Client: The target is a Bet v I/major latex protein domain-containing protein from Malpighiales: MALHGKIETTLELKSSAEKFYKVWRSQSFHVPKHASKHIQGVDIHAGDWETAGSIRIWQYTIGGKAGVFKEEVSFDDENKIITLNGLEGDVMKIYKVYRPVWQLTPKGSGCLAKLTIEYEKLHPEVPVPEIYVDLMVHMTKDIDEALSTE

The starting binder is: MFRRFLRRRLRRARRRGRLTRREARVIRRLALEVQEVGGTPTTENPSGQTLTVEGDEPGLAVLDLGLYIVKSPRDLRRFRRQTRRSIRRARRQ

Modelled complex:
């Protein structure tokens, strides 16, 4: 029974790779205001907003239901990759491994954003997390729109 | 084991009214073929977002994507076309 996989998609964004990456790299506290329909808050559990290995707790809404996600963040500044390594939360009730990933690559005056969830299911009945990719897509578009009007 | 699991999942979706008989038949056939051939199922949801899934059992990805994406006859036609494209790509490798 296959339990491991990843699901990914790409978006073209108006914001430069550097500008968009900066939000995730050091300004995640802005995400709830930029994407308020989907993300209601984020709080530091340990560390701070800029240090790899810091632990944050997110409050989100998906399909009209509230959820929480506690994660340990890592950064790859050279490649502009941000990884949220899931520790606790609603998704961890059905996934043993759950890691949302953003990667930003320059493209013209904007960038290409690759959105990935790396996962291991707790059991075969667990679906591929396409609804959470959709959440990532919508919050990413909302952030890009907010940055474009600054 | 895959065939029994696939049949059970599709039967459940049918009982719950998620899929018509035709939709379940098409998804089942595609999932079986992708499971045999391999590859990375790539398909577009109704919002135009292209989704790609990699994993140990690509036929399960087809099942899950089908259950998520297919909501109409038009969705089914697009899903079938795009999944068959993934099969052709996998066979060239």
């Amino acid at each position: 029974m296959a339990l491991h996989g990843k699901i990914e998609t790409t978006l073209e964004l108006k914001s430069s790779a550097e500008k968009f990456y900066k939000v995730w790299r050091s300004q995640s506290f802005h995400v709830p205001k930029h994407a308020s329909k989907h993300i209601q808050g984020v709080d530091i559990h340990a560390g701070d907003w800029e240090t790899a290995g810091s632990i944050r707790i997110w409050q989100y809404t998906i399909g009209g239901k509230a959820g929480v996600f506690k994660e340990e963040v890592s950064f790859d500044d050279e490649n502009k990759i941000i990884t949220l390594n899931g520790l606790e939360g609603d998704v961890m009730k059905i996934y043993k491994v759950y890691r949302p990933v953003w990667q930003l690559t320059p493209k013209g005056s904007g960038c290409l954003a690759k959105l990935t969830i790396e996962y291991e299911k707790l059991h075969p009945e667990v679906p591929v997390p396409e609804i959470y990719v959709d959440l990532m897509v919508h919050m990413t578009k909302d952030i890009d729109e907010a940055l474009s009007t600054e | 084991m895959f065939r029994r699991f696939l049949r059970r999942r599709l039967r459940r979706a049918r009982r719950r009214g998620r899929l018509t008989r035709r939709e379940a038949r098409v998804i089942r056939r595609l999932a079986l073929e992708v499971q045999e051939v391999g590859g990375t199922p790539t398909t577009e949801n109704p919002s135009g977002q292209t989704l790609t899934v990699e994993g140990d059992e690509p036929g399960l990805a087809v099942l899950d994507l089908g259950l998520y994406i297919v909501k109409s006859p038009r969705d089914l036609r697009r899903f079938r076309r795009q999944t068959r494209r993934s099969i052709r790509r996998a066979r060239r490798q």

Where do they meet?

Consultant: The binder's second strand pairs with the target's strand around Lys6 to Thr9. Its first and third helices reach the target's Pro124 to Val128 loop, and the third also meets target Glu130 and Ile131. These structures and binding effects, however plausible, are computed rather than measured.

Client: Each mutant alters the parent sequence, meaning the best binder so far. Is glycine 55 to serine worth pursuing? This strand glycine only grazes target His4 and Gly5.

Consultant: Not for binding, which is predicted to be about unchanged. Ser55 makes the same faint contacts. Binder Glu54 gains a salt bridge to target Lys6, and binder Asp56 a hydrogen bond to target His4, without evident benefit. The parent stays.

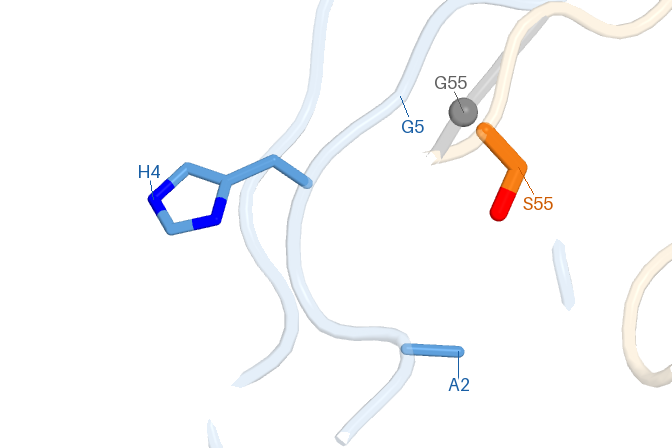
Glycine 55 to serine beside target Ala2, His4 and Gly5, with the old side chain gray, the new orange and the target blue. In every panel, a dashed line is a polar contact in that particular model; the text goes by what most predictions agree on, which may be fewer bonds.

Client: Would phenylalanine 5 to leucine, threonine 43 to valine and glutamate 54 to threonine strengthen the grip? Phe5 rests against target Met1, Pro124 and Glu125, and Thr43 has no steady contact. Glu54 pairs backbones with target Lys6 and leans on it, close to target Glu8.

Consultant: Yes, they strengthen predicted binding, and this becomes the parent. Leu5 keeps Pro124 and Glu125, Val43 makes no lasting contact, and Thr54 keeps both Lys6 interactions. Removing a negative charge near Glu8 may help, though no substitution is isolated. The gain comes despite binder Arg12 and Asp64 losing salt bridges.

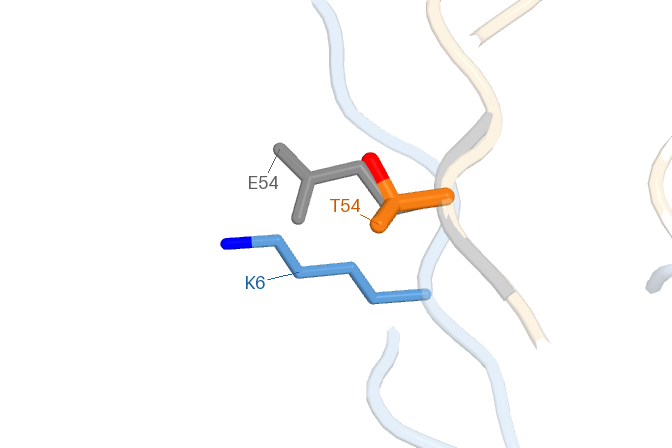
Glutamate 54 to threonine beside target Lys6.

Client: Is glutamine 49 to tyrosine a downgrade? This strand glutamine hydrogen-bonds to target Thr9 and the Thr10 backbone, and touches Leu11 and Val137.

Consultant: No, it is a predicted upgrade and is carried forward. Tyr49 lies against target Thr9, Asp134 and Val137 and hydrogen-bonds to Asp134. Binder Leu51 also settles against target Ile7 and Val133, and binder Tyr68 against Ile131. The ring probably suits this spot by covering surface between the target's strand and helix while offering a polar tip.

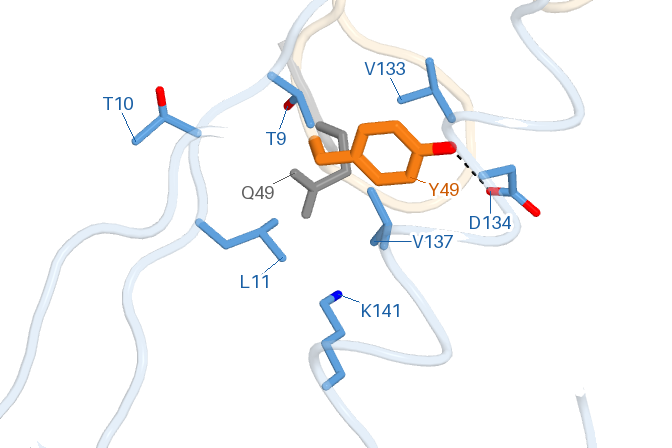
Glutamine 49 to tyrosine among target Thr9, Thr10, Leu11, Val133, Asp134, Val137 and Lys141.

Client: Comment on isoleucine 27 to valine, threonine 50 to isoleucine and glycine 55 to serine together. Ile27 has no steady target contact, Thr50 makes a backbone hydrogen bond to target Thr9, and Gly55 brushes His4 and Gly5.

Consultant: They strongly disfavor predicted binding, and no reliable placement emerges. Ser55 was tolerated in an earlier parent, so suspicion falls on the other two.

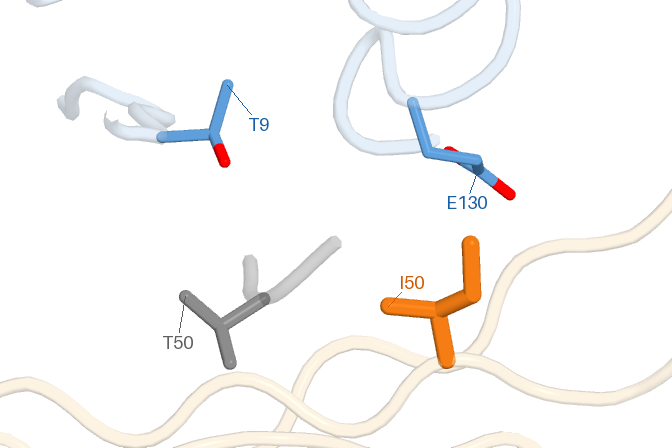
Threonine 50 to isoleucine near target Thr9 and Glu130, with the mutant laid onto the parent's pose.

Client: Is threonine 50 to isoleucine worth pursuing alone, at that same backbone bond to target Thr9?

Consultant: No, it is predicted to bind far worse, again without a dependable pose. This substitution is therefore sufficient for the loss. Isoleucine could make the same backbone bond, so the contacts don't explain it. Threonine's hydroxyl or smaller size may matter.

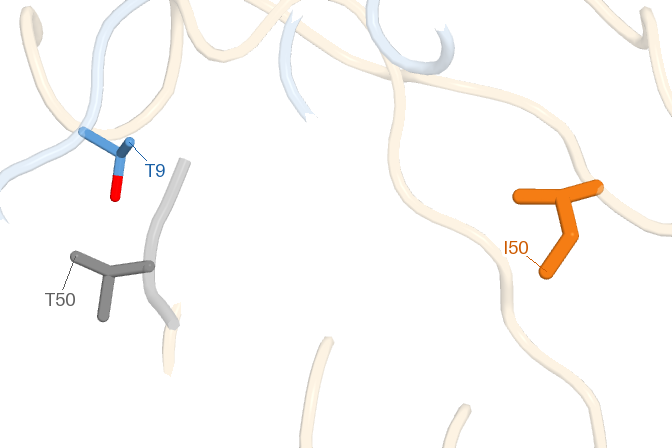
Threonine 50 to isoleucine beside target Thr9, with the mutant laid onto the parent's pose.

Client: Would proline 41 to isoleucine, with threonine 50 to isoleucine and glycine 55 to serine, strengthen the grip? Pro41 sits in a loop with no steady target contact.

Consultant: No, the predicted grip is much weaker and the placement uncertain. Ile50 probably accounts for that, and its companions fail to rescue it.

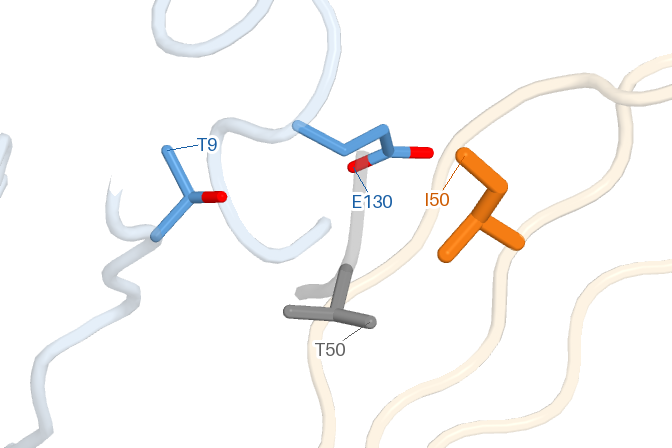
Threonine 50 to isoleucine near target Thr9 and Glu130, with the mutant overlaid on the parent's pose.

Client: Should leucine 65 to tyrosine count as a downgrade? This third-helix leucine just reaches target Ile7.

Consultant: Yes, a large predicted downgrade. Tyr65 meets target Glu130, while binder Asp56 loses a hydrogen bond to the target's His4 backbone. The bigger ring may nudge the binder out of its fit.

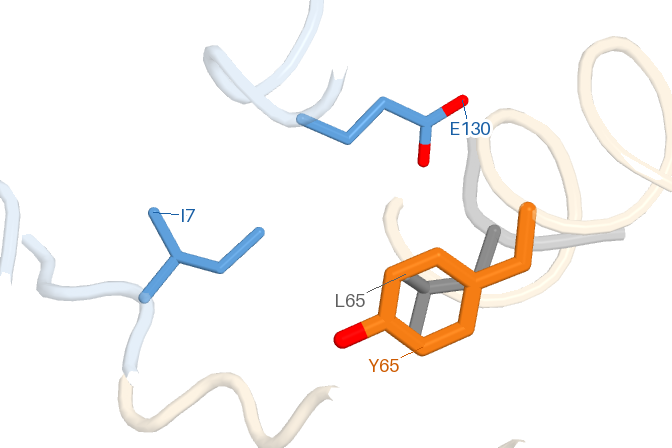
Leucine 65 to tyrosine with target Ile7 and Glu130.

Client: Do methionine 1 to serine, glutamate 23 to alanine and asparagine 45 to serine favor binding? Binder Met1 touches the target's own Met1, Glu23 has no steady contact, and Asn45 skims target Asp134.

Consultant: They favor predicted binding, giving a new parent. None of the new residues holds a steady target contact, and binder Tyr68 loses a hydrogen bond to target Asp134. The contacts leave this gain unexplained.

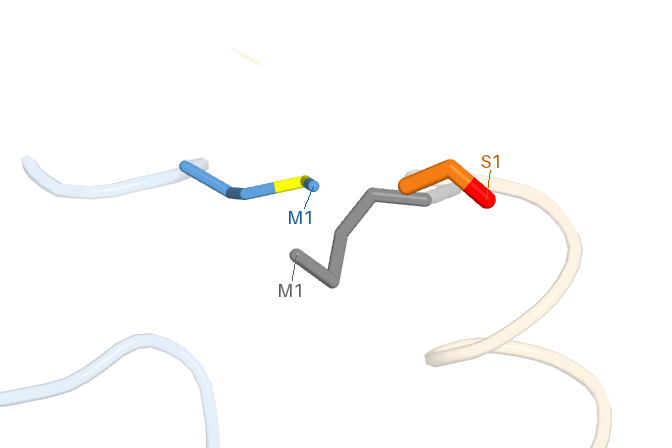
Binder methionine 1 to serine near target Met1.

Client: Is glutamate 57 to aspartate worth pursuing? This loop residue rests on target Ala2.

Consultant: Not for binding, which is predicted to stay about level. Asp57 keeps the charge and the Ala2 contact, so the extra length seems unimportant. The parent keeps Glu57.

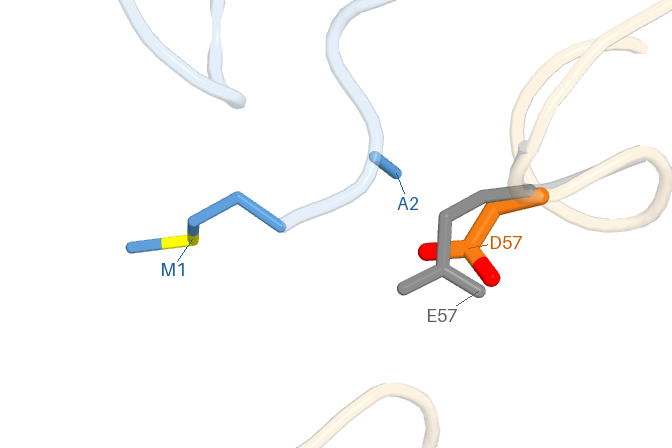
Glutamate 57 to aspartate near target Met1 and Ala2.

Client: Would leucine 5 to isoleucine, aspartate 56 to isoleucine and leucine 60 to glutamine tighten the hold? Leu5 contacts target Pro124 and Glu125, and Leu60 grazes Pro124. Asp56 touches target Ala2 and His4, hydrogen-bonding to the histidine's backbone and side chain.

Consultant: No, the predicted hold is far weaker. Ile5 loses its contacts, Gln60 only skims target Lys121, and Ile56 makes glancing contacts without the His4 bonds. Binder Arg9 also approaches the like-charged Lys121. Losing the polar anchor at 56 is a plausible cause, but it isn't isolated.

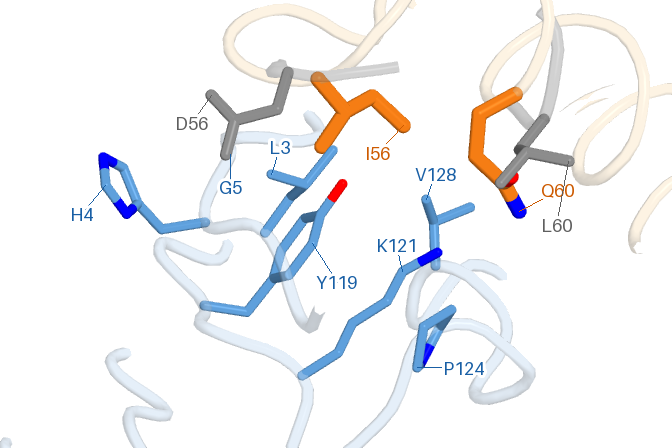
Aspartate 56 to isoleucine and leucine 60 to glutamine among target Leu3, His4, Gly5, Tyr119, Lys121, Pro124 and Val128.

Client: Is combining threonine 52 to histidine, glycine 55 to glutamine and aspartate 64 to isoleucine a downgrade? Thr52 pairs backbones with target Glu8, and Gly55 brushes His4 and Gly5. Asp64 lies against target Pro127 and Val128, hydrogen-bonding to the latter's backbone.

Consultant: Yes, a steep predicted downgrade, with no trustworthy pose. Isoleucine's side chain cannot hydrogen-bond as aspartate's can, and the bulkier strand residues might disturb pairing. Any of them could be responsible.

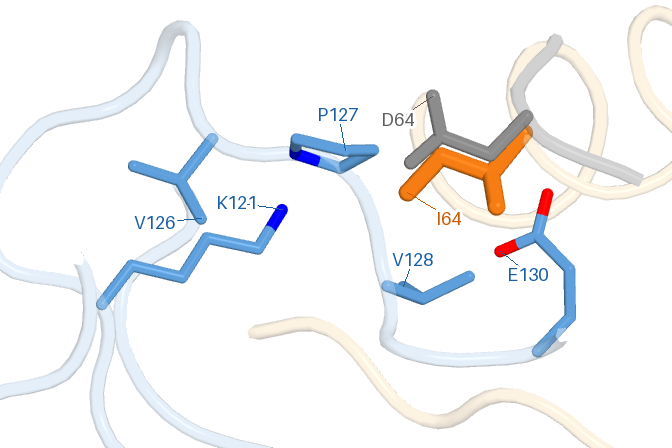
Aspartate 64 to isoleucine near target Lys121, Val126, Pro127, Val128 and Glu130, with the mutant laid onto the parent's pose.

Client: Comment on arginine 8 to valine, aspartate 64 to lysine and tyrosine 68 to isoleucine. Arg8 forms a salt bridge with target Glu125, Asp64 holds Pro127 and Val128, and Tyr68 covers Glu130 and Ile131.

Consultant: They heavily disfavor predicted binding, leaving the placement unresolved. Together they remove a positive charge, reverse a negative one near target Lys121 and take away a ring, each a possible cost.

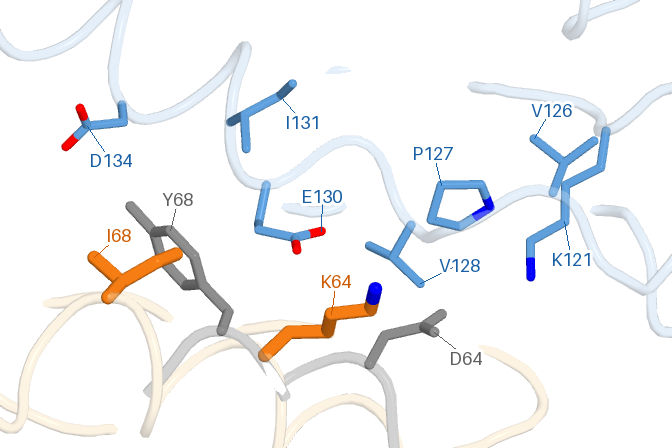
Aspartate 64 to lysine and tyrosine 68 to isoleucine near target Lys121, Val126, Pro127, Val128, Glu130, Ile131 and Asp134.

Client: Are phenylalanine 2 to methionine, arginine 8 to glutamate and threonine 54 to aspartate worth pursuing? Phe2 has no steady contact, Arg8 bridges to target Glu125, and Thr54 pairs with target Lys6.

Consultant: No, this mutant is predicted to bind far worse, in a different pose. Binder Met2 and Glu8 make no steady contact, and Asp54 pairs with target His4 instead. Added negative charge near target Glu125 and Glu8 may disfavor the original arrangement.

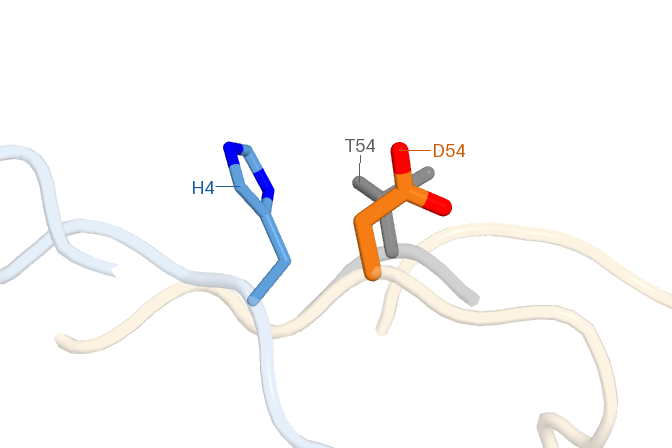
Threonine 54 to aspartate beside target His4, with the parent laid onto the new pose.

Client: Would phenylalanine 2 to leucine, arginine 8 to histidine and arginine 9 to tryptophan strengthen the grip? Phe2 has no lasting contact, while Arg8 bridges to target Glu125 and Arg9 leans on it.

Consultant: No, they greatly weaken the predicted grip. Trp9 covers target Pro124 and Glu125, but Leu2 and His8 make no steady contact. Binder Asp56 loses its bonds to the target's His4 backbone, and new hydrogen bonds from binder Ser47 and Tyr49 don't compensate. Every mutant replacing Arg8 fares badly, suggesting its salt bridge matters, though it never changes alone.

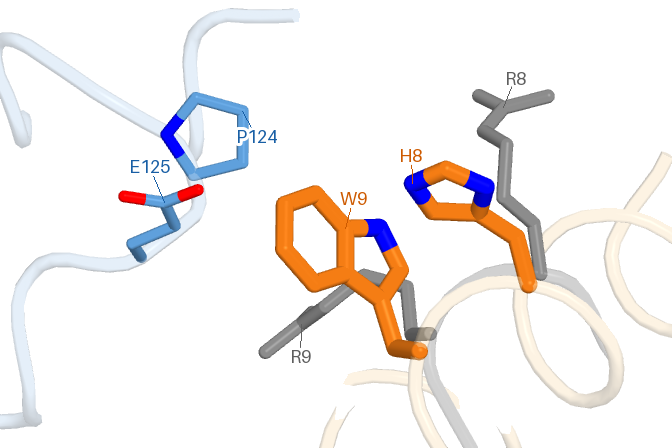
Arginine 9 to tryptophan and arginine 8 to histidine near target Pro124 and Glu125, with the parent laid onto the new pose.

Client: Is the mutant with leucine 51 to alanine, glycine 55 to phenylalanine and glutamate 57 to phenylalanine a downgrade? Leu51 sits against target Ile7 and Val133, Gly55 brushes His4 and Gly5, and Glu57 touches Ala2.

Consultant: Yes, a large predicted downgrade with no convincing pose. Alanine probably leaves a gap at the hydrophobic contact, and the rings may crowd the strand's end, but these effects can't be separated.

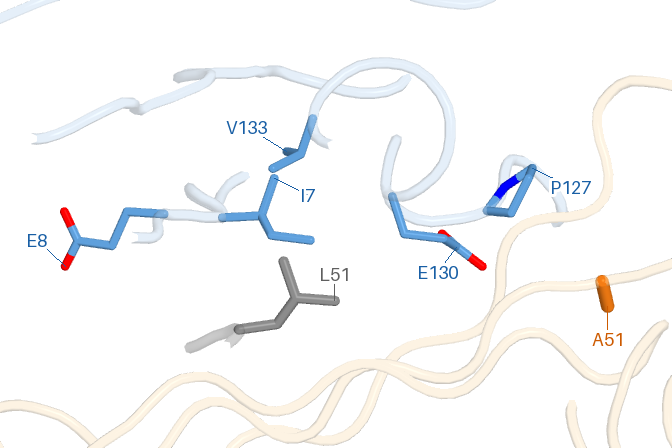
Leucine 51 to alanine near target Ile7, Glu8, Pro127, Glu130 and Val133, with the mutant laid onto the parent's pose.

Client: Which design is best overall?

Consultant: The parent carrying Ser1, Leu5, Ala23, Val43, Ser45, Tyr49 and Thr54. Its interface is confidently modelled, and its predicted binding is far better than the start's: SFRRLLRRRLRRARRRGRLTRRAARVIRRLALEVQEVGGTPTVESPSGYTLTVTGDEPGLAVLDLGLYIVKSPRDLRRFRRQTRRSIRRARRQ

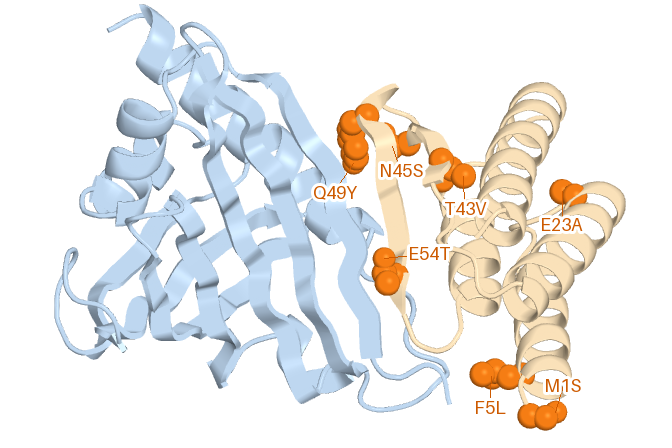
The final complex, with the target pale blue, the binder pale orange and side chains that differ from the start as orange spheres.

Client: What does this target want from a binder?

Consultant: The predictions favor a strand paired with target Lys6 to Thr9 through binder Thr50, Thr52 and Thr54. Tyr49 has the clearest support, spanning the target's strand and helix, while hydrophobic Leu51 and Val53 cover target Ile7.

Around that strand, the best model uses Asp56 to hydrogen-bond to target His4, Asp64 to bond to the Val128 backbone, and Tyr68's ring to cover Glu130 and Ile131. Binder Leu5 rests on target Pro124, and positive Arg8 and Arg12 pair with Glu125. Evidence for these preferences comes from contacts and combined substitutions, so it is less certain.

Serine at 55 and aspartate at 57 appear tolerated, without gain. The predictions argue most directly against isoleucine at 50 and tyrosine at 65, and more tentatively against acid at 54, bulk at 55, shrinking Leu51 or replacing Arg8, Asp56 or Asp64.